The target was the citrate lyase acyl carrier protein from the Asgard group.

Target sequence: MKIKKSAQAGSLESCDILISVEPNKQGSGVEINLDSPAYKQFGQQILEEIKEIVEKMNIQDVKIDAIDKGSLSYTIKARTETALLRASESEEDNE

Starting minibinder sequence: NNGNYNSEEIDKLLKKAHRAMKKAYIYLITGESDETAEELARRLKKYIKMMKQALKQAKDQEQRIMLRHAIQHAKELLRQLQQ

Modelled complex:
């Protein structure tokens, strides 16, 4: 699956996470920036959960910015998947 | 709701399931809850069933993705509560 455009999922509301996705240069890999009030305690886990979804979707090159407002693991994964699908969507297919 | 889920009802269901999953997680980590493990498990079983039914009716991609992940997470918590 290839990232074709910028897209977002989620919100800045309490207990949510805003996932913003954009294309990266071929060969640059996966770049994730995380802003979370729980960064010290859970930052590594949040990054791993985002990476898990990227790998499951077989995405090689992507830039992700995540702004966490105290979300749970399932919310992180769901928002990441949604943003990546939107960013890989072809306008002609409207998936 | 008795098995009929529009978009607004799915959002309300997900909010309730979120609170139940959060309570179960806190109980598993700390042992603290105003509910017993059996009560928490019963609520998770109820929400899993409701979320599965909602997933059959959900048309919005974002809601479908959220329901799938919420169901999986609730099942994992349920297994831990029953150990």
């Amino acid at each position: 699956m290839k990232i074709k455009k910028s897209a977002q999922a989620g919100s800045l509301e309490s207990c949510d996470i805003l996932i913003s996705v954009e294309p990266n240069k071929q060969g640059s890999g996966v770049e994730i920036n995380l802003d979370s009030p729980a960064y010290k305690q859970f930052g590594q886990q949040i990054l791993e959960e985002i990476k898990e979804i990227v790998e499951k979707m077989n995405i090689q090159d992507v830039k992700i910015d995540a702004i966490d407002k105290g979300s749970l693991s399932y919310t992180i994964k769901a928002r990441t998947e949604t943003a990546l699908l939107r960013a890989s969507e072809s306008e002609e297919d409207n998936e | 709701n008795n098995g009929n889920y529009n978009s607004e009802e799915i959002d309300k269901l997900l909010k309730k399931a979120h609170r139940a999953m959060k309570k179960a997680y806190i109980y598993l980590i700390t042992g603290e809850s105003d509910e017993t493990a059996e009560e928490l498990a019963r609520r998770l079983k109820k929400y899993i069933k409701m979320m599965k039914q909602a997933l059959k009716q959900a048309k919005d991609q974002e809601q479908r993705i959220m329901l799938r992940h919420a169901i999986q997470h609730a099942k994992e918590l349920l297994r831990q509560l029953q150990q």

None of these binders was made or assayed; all structures and effects on binding are predictions.

## Variant 1

The starting design served as the first template for R68→G/H69→N. In its third helix, R68 formed a salt bridge with target E81, while H69 hydrogen-bonded to E81 and lay against target Y74, K77 and A78. The pair appeared strongly detrimental to predicted binding. G68 made no persistent contact and N69 retained only Y74 and A78, although binder H18 picked up target C15. Losing both links to E81 probably contributed, and glycine may also have weakened the helix.

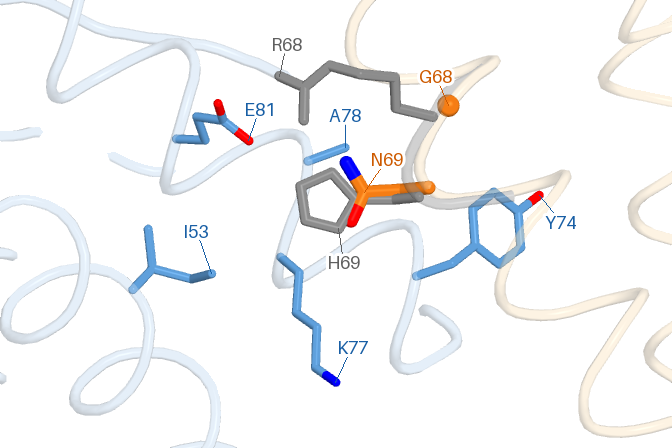
R68→G/H69→N near target Y74, K77, A78 and E81, with old side chains gray, new ones orange and target residues blue, as in all close-ups. Only one of the repeated predictions is pictured each time, with dashes for its possible hydrogen bonds; only those that persist from model to model count as bonds in the text.

## Variant 2

A58→S/M66→K altered a loop residue with no lasting target contact and a third-helix methionine resting on target Y74, T75, A78 and R79. The binder ended up binding far worse in the prediction, and could not be placed reliably on the target. A positive charge on a partly nonpolar patch beside target R79 was a plausible cause, though the serine's effect was not separated.

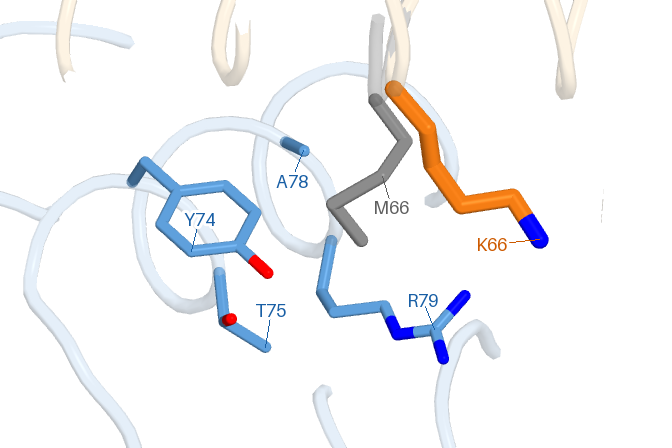
M66→K with target Y74, T75, A78 and R79.

## Variant 3

H18→N/H69→Y replaced first-helix H18, which touched target L72 and hydrogen-bonded to target Y74, together with H69, the contact for target Y74, K77, A78 and E81. For this variant, the predicted affinity improved, and it became the template. N18 kept the bond to Y74, and binder K22 now met L72. Y69 preserved the histidine's contacts, extended to target I53 and hydrogen-bonded to both K56 and E81. Its longer, hydroxyl-tipped ring probably filled this site better, although the two replacements were not assessed individually.

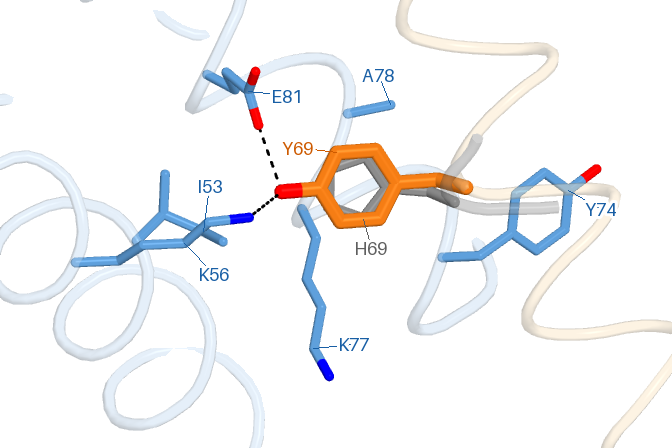
H69→Y with target I53, K56, Y74, K77, A78 and E81.

## Variant 4

Q61→R/M66→Q changed two third-helix residues: Q61, which grazed target L85 and E89, and M66, which covered target Y74, T75, A78 and R79. Against the target, this form was predicted to perform far worse than the template. R61 gained packing on L85 and a salt bridge with E89, but Q66 only brushed A78 and R79, and binder R68 lay near the like-charged target K56. A peripheral salt bridge apparently could not offset the lost central packing.

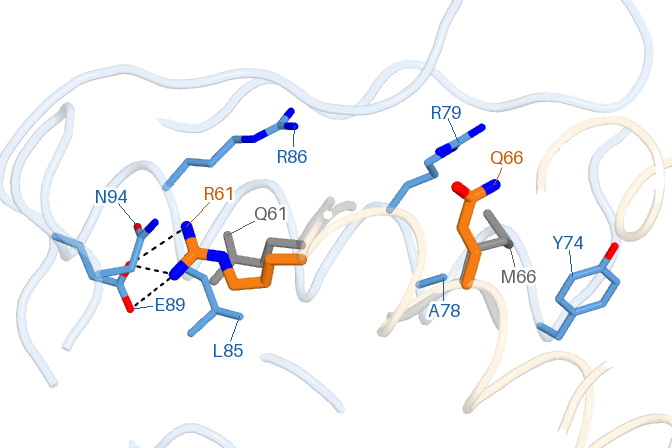
Q61→R/M66→Q with target Y74, A78, R79, L85, R86 and E89.

## Variant 5

K22→A/Y69→V shortened first-helix K22, a contact for target L72, and Y69, which spanned target I53, K56, Y74, K77, A78 and E81. The computed outcome was a large loss of binding, with no dependable arrangement of the complex. Valine has neither the reach nor the hydroxyl of tyrosine and probably left the site underfilled; trimming K22 may have added to the loss.

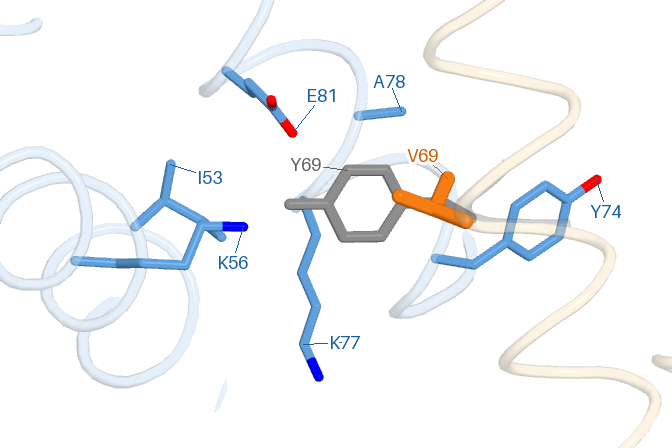
Y69→V with target I53, K56, Y74, K77, A78 and E81.

## Variant 6

K22→R was a single replacement of the lysine lying against target L72. It appeared beneficial to predicted binding and was carried forward. R22 kept L72, added target C15 and hydrogen-bonded to the backbone of target G70. The long side chain, ending in a broad hydrogen-bond donor, plausibly helped secure the first helix to these target loops.

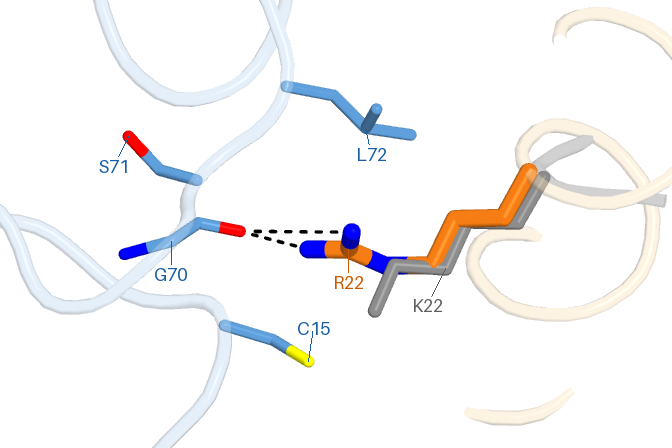
K22→R with target C15, G70, S71 and L72.

## Variant 7

M66→Q/Y69→R replaced neighbors on one face of the third helix. Both contacted target Y74 and A78, with M66 also reaching T75 and R79, and Y69 reaching I53, K56, K77 and E81. In the model, the binder ended up binding much worse, and its position on the target was uncertain. Glutamine had already packed poorly at 66, and arginine at 69 would bring positive charge toward target K56 and K77. Either could have been responsible.

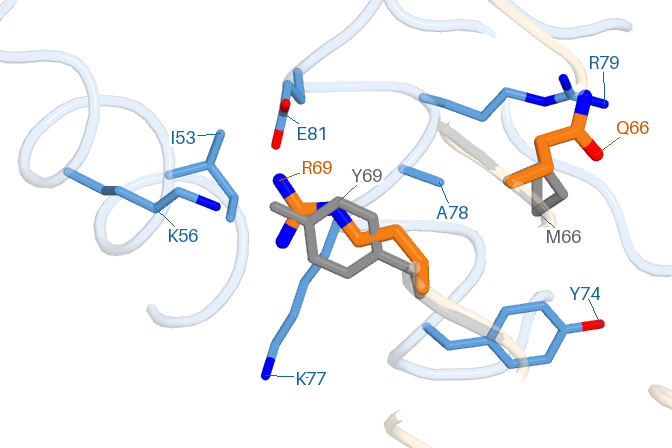
M66→Q/Y69→R, superimposed on the template's pose, with target I53, K56, Y74, K77, A78, R79 and E81.

## Variant 8

R22→L/M66→H altered the arginine touching target C15, G70 and L72 and the methionine on target Y74, T75, A78 and R79. The predicted affinity held steady, and the template was kept. L22 touched only L72. H66 maintained the methionine's packing and added hydrogen bonds to T75 and R79, while binder E62 gained contacts with target R86 and the G10 backbone. Position 66 thus seemed to accept a polar residue that still covered the patch, and gains there may have balanced losses at 22.

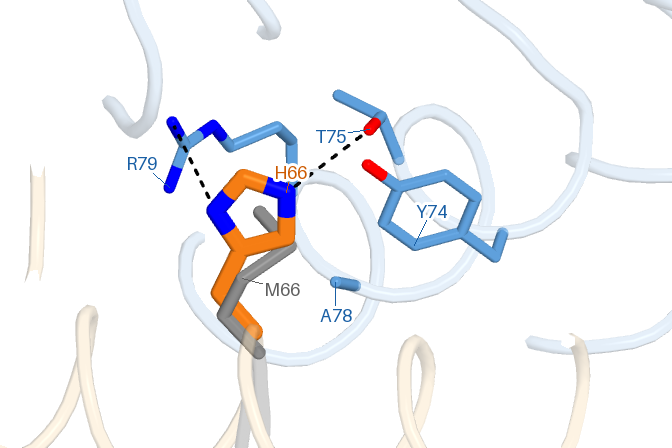
M66→H with target Y74, T75, A78 and R79.

## Variant 9

A70→I enlarged a third-helix alanine that sat against target Y74. This form was predicted to perform worse than the template. I70 still touched Y74 and acquired no other partner, so the contacts offered no clear explanation. The branched side chain may have crowded a close approach to the ring.

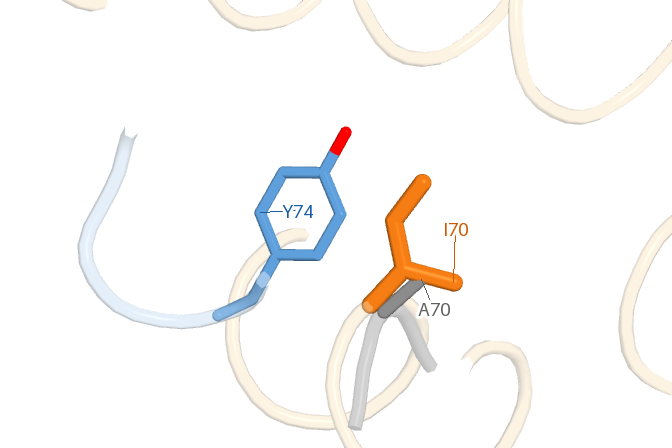
A70→I with target Y74.

## Variant 10

Q61→L/Y69→I put aliphatic residues in place of Q61, marginally in contact with target L85 and E89, and Y69, which packed from target I53 to E81 and hydrogen-bonded to K56 and E81. The outcome was a large predicted loss of binding. L61 settled on L85 and binder E62 bonded to the target G10 backbone, but I69 reached only Y74 and A78. Hydrophobicity alone seemed insufficient at 69 without the ring's span and polar tip.

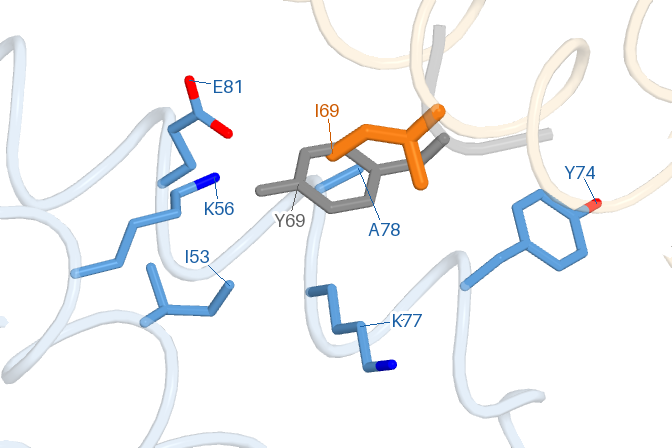
Y69→I with target I53, K56, Y74, K77, A78 and E81.

## Variant 11

R22→F/Y69→N replaced the contact for target C15, G70 and L72 along with the tyrosine bridging target K56 and E81. The combination appeared highly detrimental to modelled binding. F22 kept only L72, and N69 only Y74 and A78. Because a similar reduction at 22 had been tolerated in variant 8, the missing tyrosine was the likelier cause.

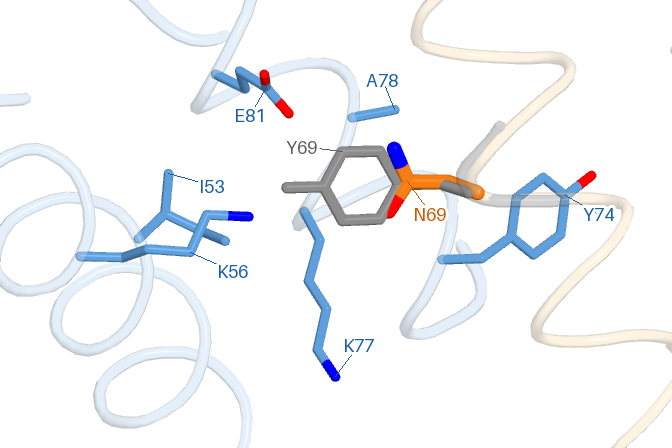
Y69→N with target I53, K56, Y74, K77, A78 and E81.

## Variant 12

L14→E/H73→Y changed residues on either side of target Y74: first-helix L14 scarcely reached it, and third-helix H73 lay against it. The binder ended up with better predicted binding, and this variant became the template. E14 hydrogen-bonded to Y74, while binder Y73 packed on both Y74 and target L72. A new polar partner and a larger ring probably enclosed the target tyrosine more fully, but their separate contributions were unknown.

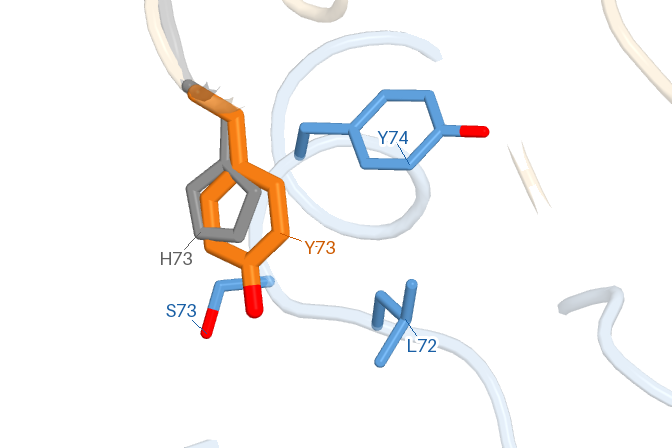
Binder H73→Y with target L72, S73 and Y74.

## Variant 13

N18→W/I65→L replaced N18, which touched and hydrogen-bonded to target Y74, and third-helix I65, which rested on target A78, E81 and T82. For this variant, the computed affinity declined. W18 packed on target C15, L72 and Y74, and binder E14 added packing on Y74. However, the hydrogen bond from 18 disappeared, binder R22 lost its contacts with C15, G70 and L72, and L65 retained only E81. Tryptophan seemed to displace its neighbor, while leucine fitted the target helix less well than isoleucine.

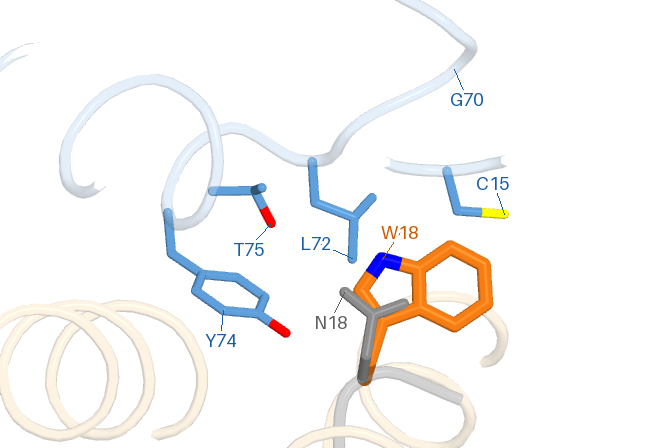
N18→W with target C15, G70, L72, Y74 and T75.

## Variant 14

E62→Q/Y73→R altered both ends of the third helix's contact face. E62 formed salt bridges with target R79 and R86 and touched T82; binder Y73 lay on target L72 and Y74. Against the target, this form was expected to perform worse than the template. Q62 kept T82 and hydrogen-bonded to R86 but formed no salt bridges, and R73 lost L72. Reduced charge pairing, reduced aromatic packing or both could have accounted for the decline.

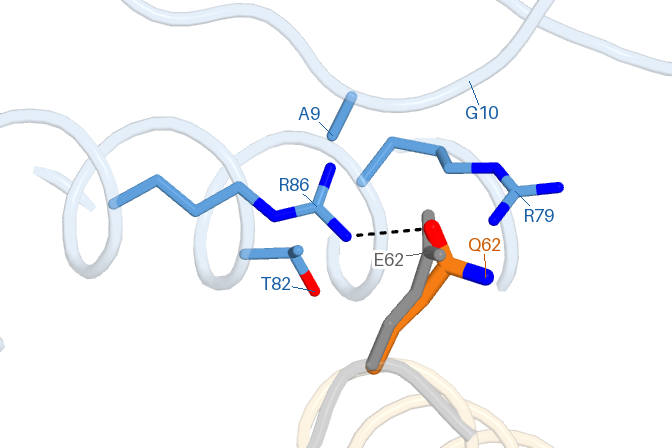
E62→Q with target G10, R79, T82 and R86.

## Variant 15

Y25→H/E62→I changed first-helix Y25, at the fringe of target F42 and L72, and E62, the partner of target R79, T82 and R86. The predicted outcome was no real change in binding, and the template was retained. H25 packed on L72 and binder I29 met F42, whereas I62 touched only T82 and binder I65 lost that residue. Either the salt bridges were dispensable or the first-helix gains compensated for them, which shifted suspicion in variant 14 somewhat toward Y73→R.

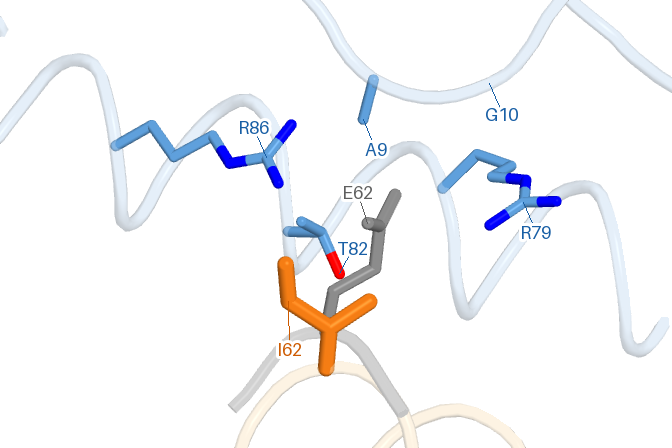
E62→I with target G10, R79, T82 and R86.

## Variant 16

R22→K/M50→Q replaced the arginine contacting target C15, G70 and L72 and a second-helix methionine with no stable target contact. The pair appeared inconsequential for predicted binding and was not adopted. Q50 stayed off the interface, and K22 reproduced the arginine's contacts, including the bond to the G70 backbone. The advantage of arginine in variant 6 therefore seemed to depend on the surrounding sequence.

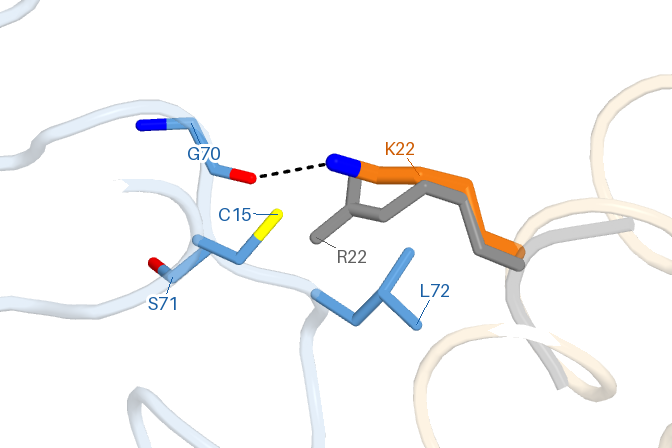
R22→K with target C15, G70, S71 and L72.

## Final design and interface preferences

Variant 12 was the best design overall. It carried L14→E/H18→N/K22→R/H69→Y/H73→Y, had a confidently modelled interface and was predicted to bind far better than the starting design.

Final sequence: NNGNYNSEEIDKLEKKANRAMRKAYIYLITGESDETAEELARRLKKYIKMMKQALKQAKDQEQRIMLRYAIQYAKELLRQLQQ

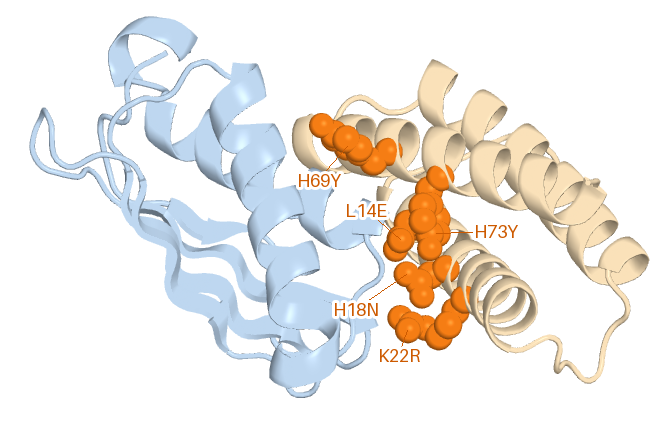
The whole final complex, with the target pale blue, the binder pale orange and side chains that differ from the start shown as orange spheres.

The predictions favored a binder that surrounded target Y74, with hydrogen-bonding side chains at 14 and 18 and packing from M21, M66, Y69, a small A70 and an aromatic Y73. The clearest preference was for tyrosine at binder position 69, whose ring reached target I53 while it hydrogen-bonded to K56 and E81. Every variant with asparagine, valine, isoleucine or arginine there fared far worse, although each carried a second replacement. Position 66 favored methionine or histidine, which covered the patch formed by target Y74, A78 and R79.

Around this core, the models favored a long hydrogen-bond donor, arginine or lysine, at binder position 22 for the target G70 backbone, and isoleucine at 65 against the target helix. Binder E62 and R68 paired with target R79/R86 and E81, respectively, but neither was shown to be essential, and R68 lay close to the like-charged target K56. The predictions argued against giving up the ring at 69, placing lysine or glutamine at 66, adding bulk at 70 and, less certainly, at 18, or trading central packing for peripheral contacts at 61.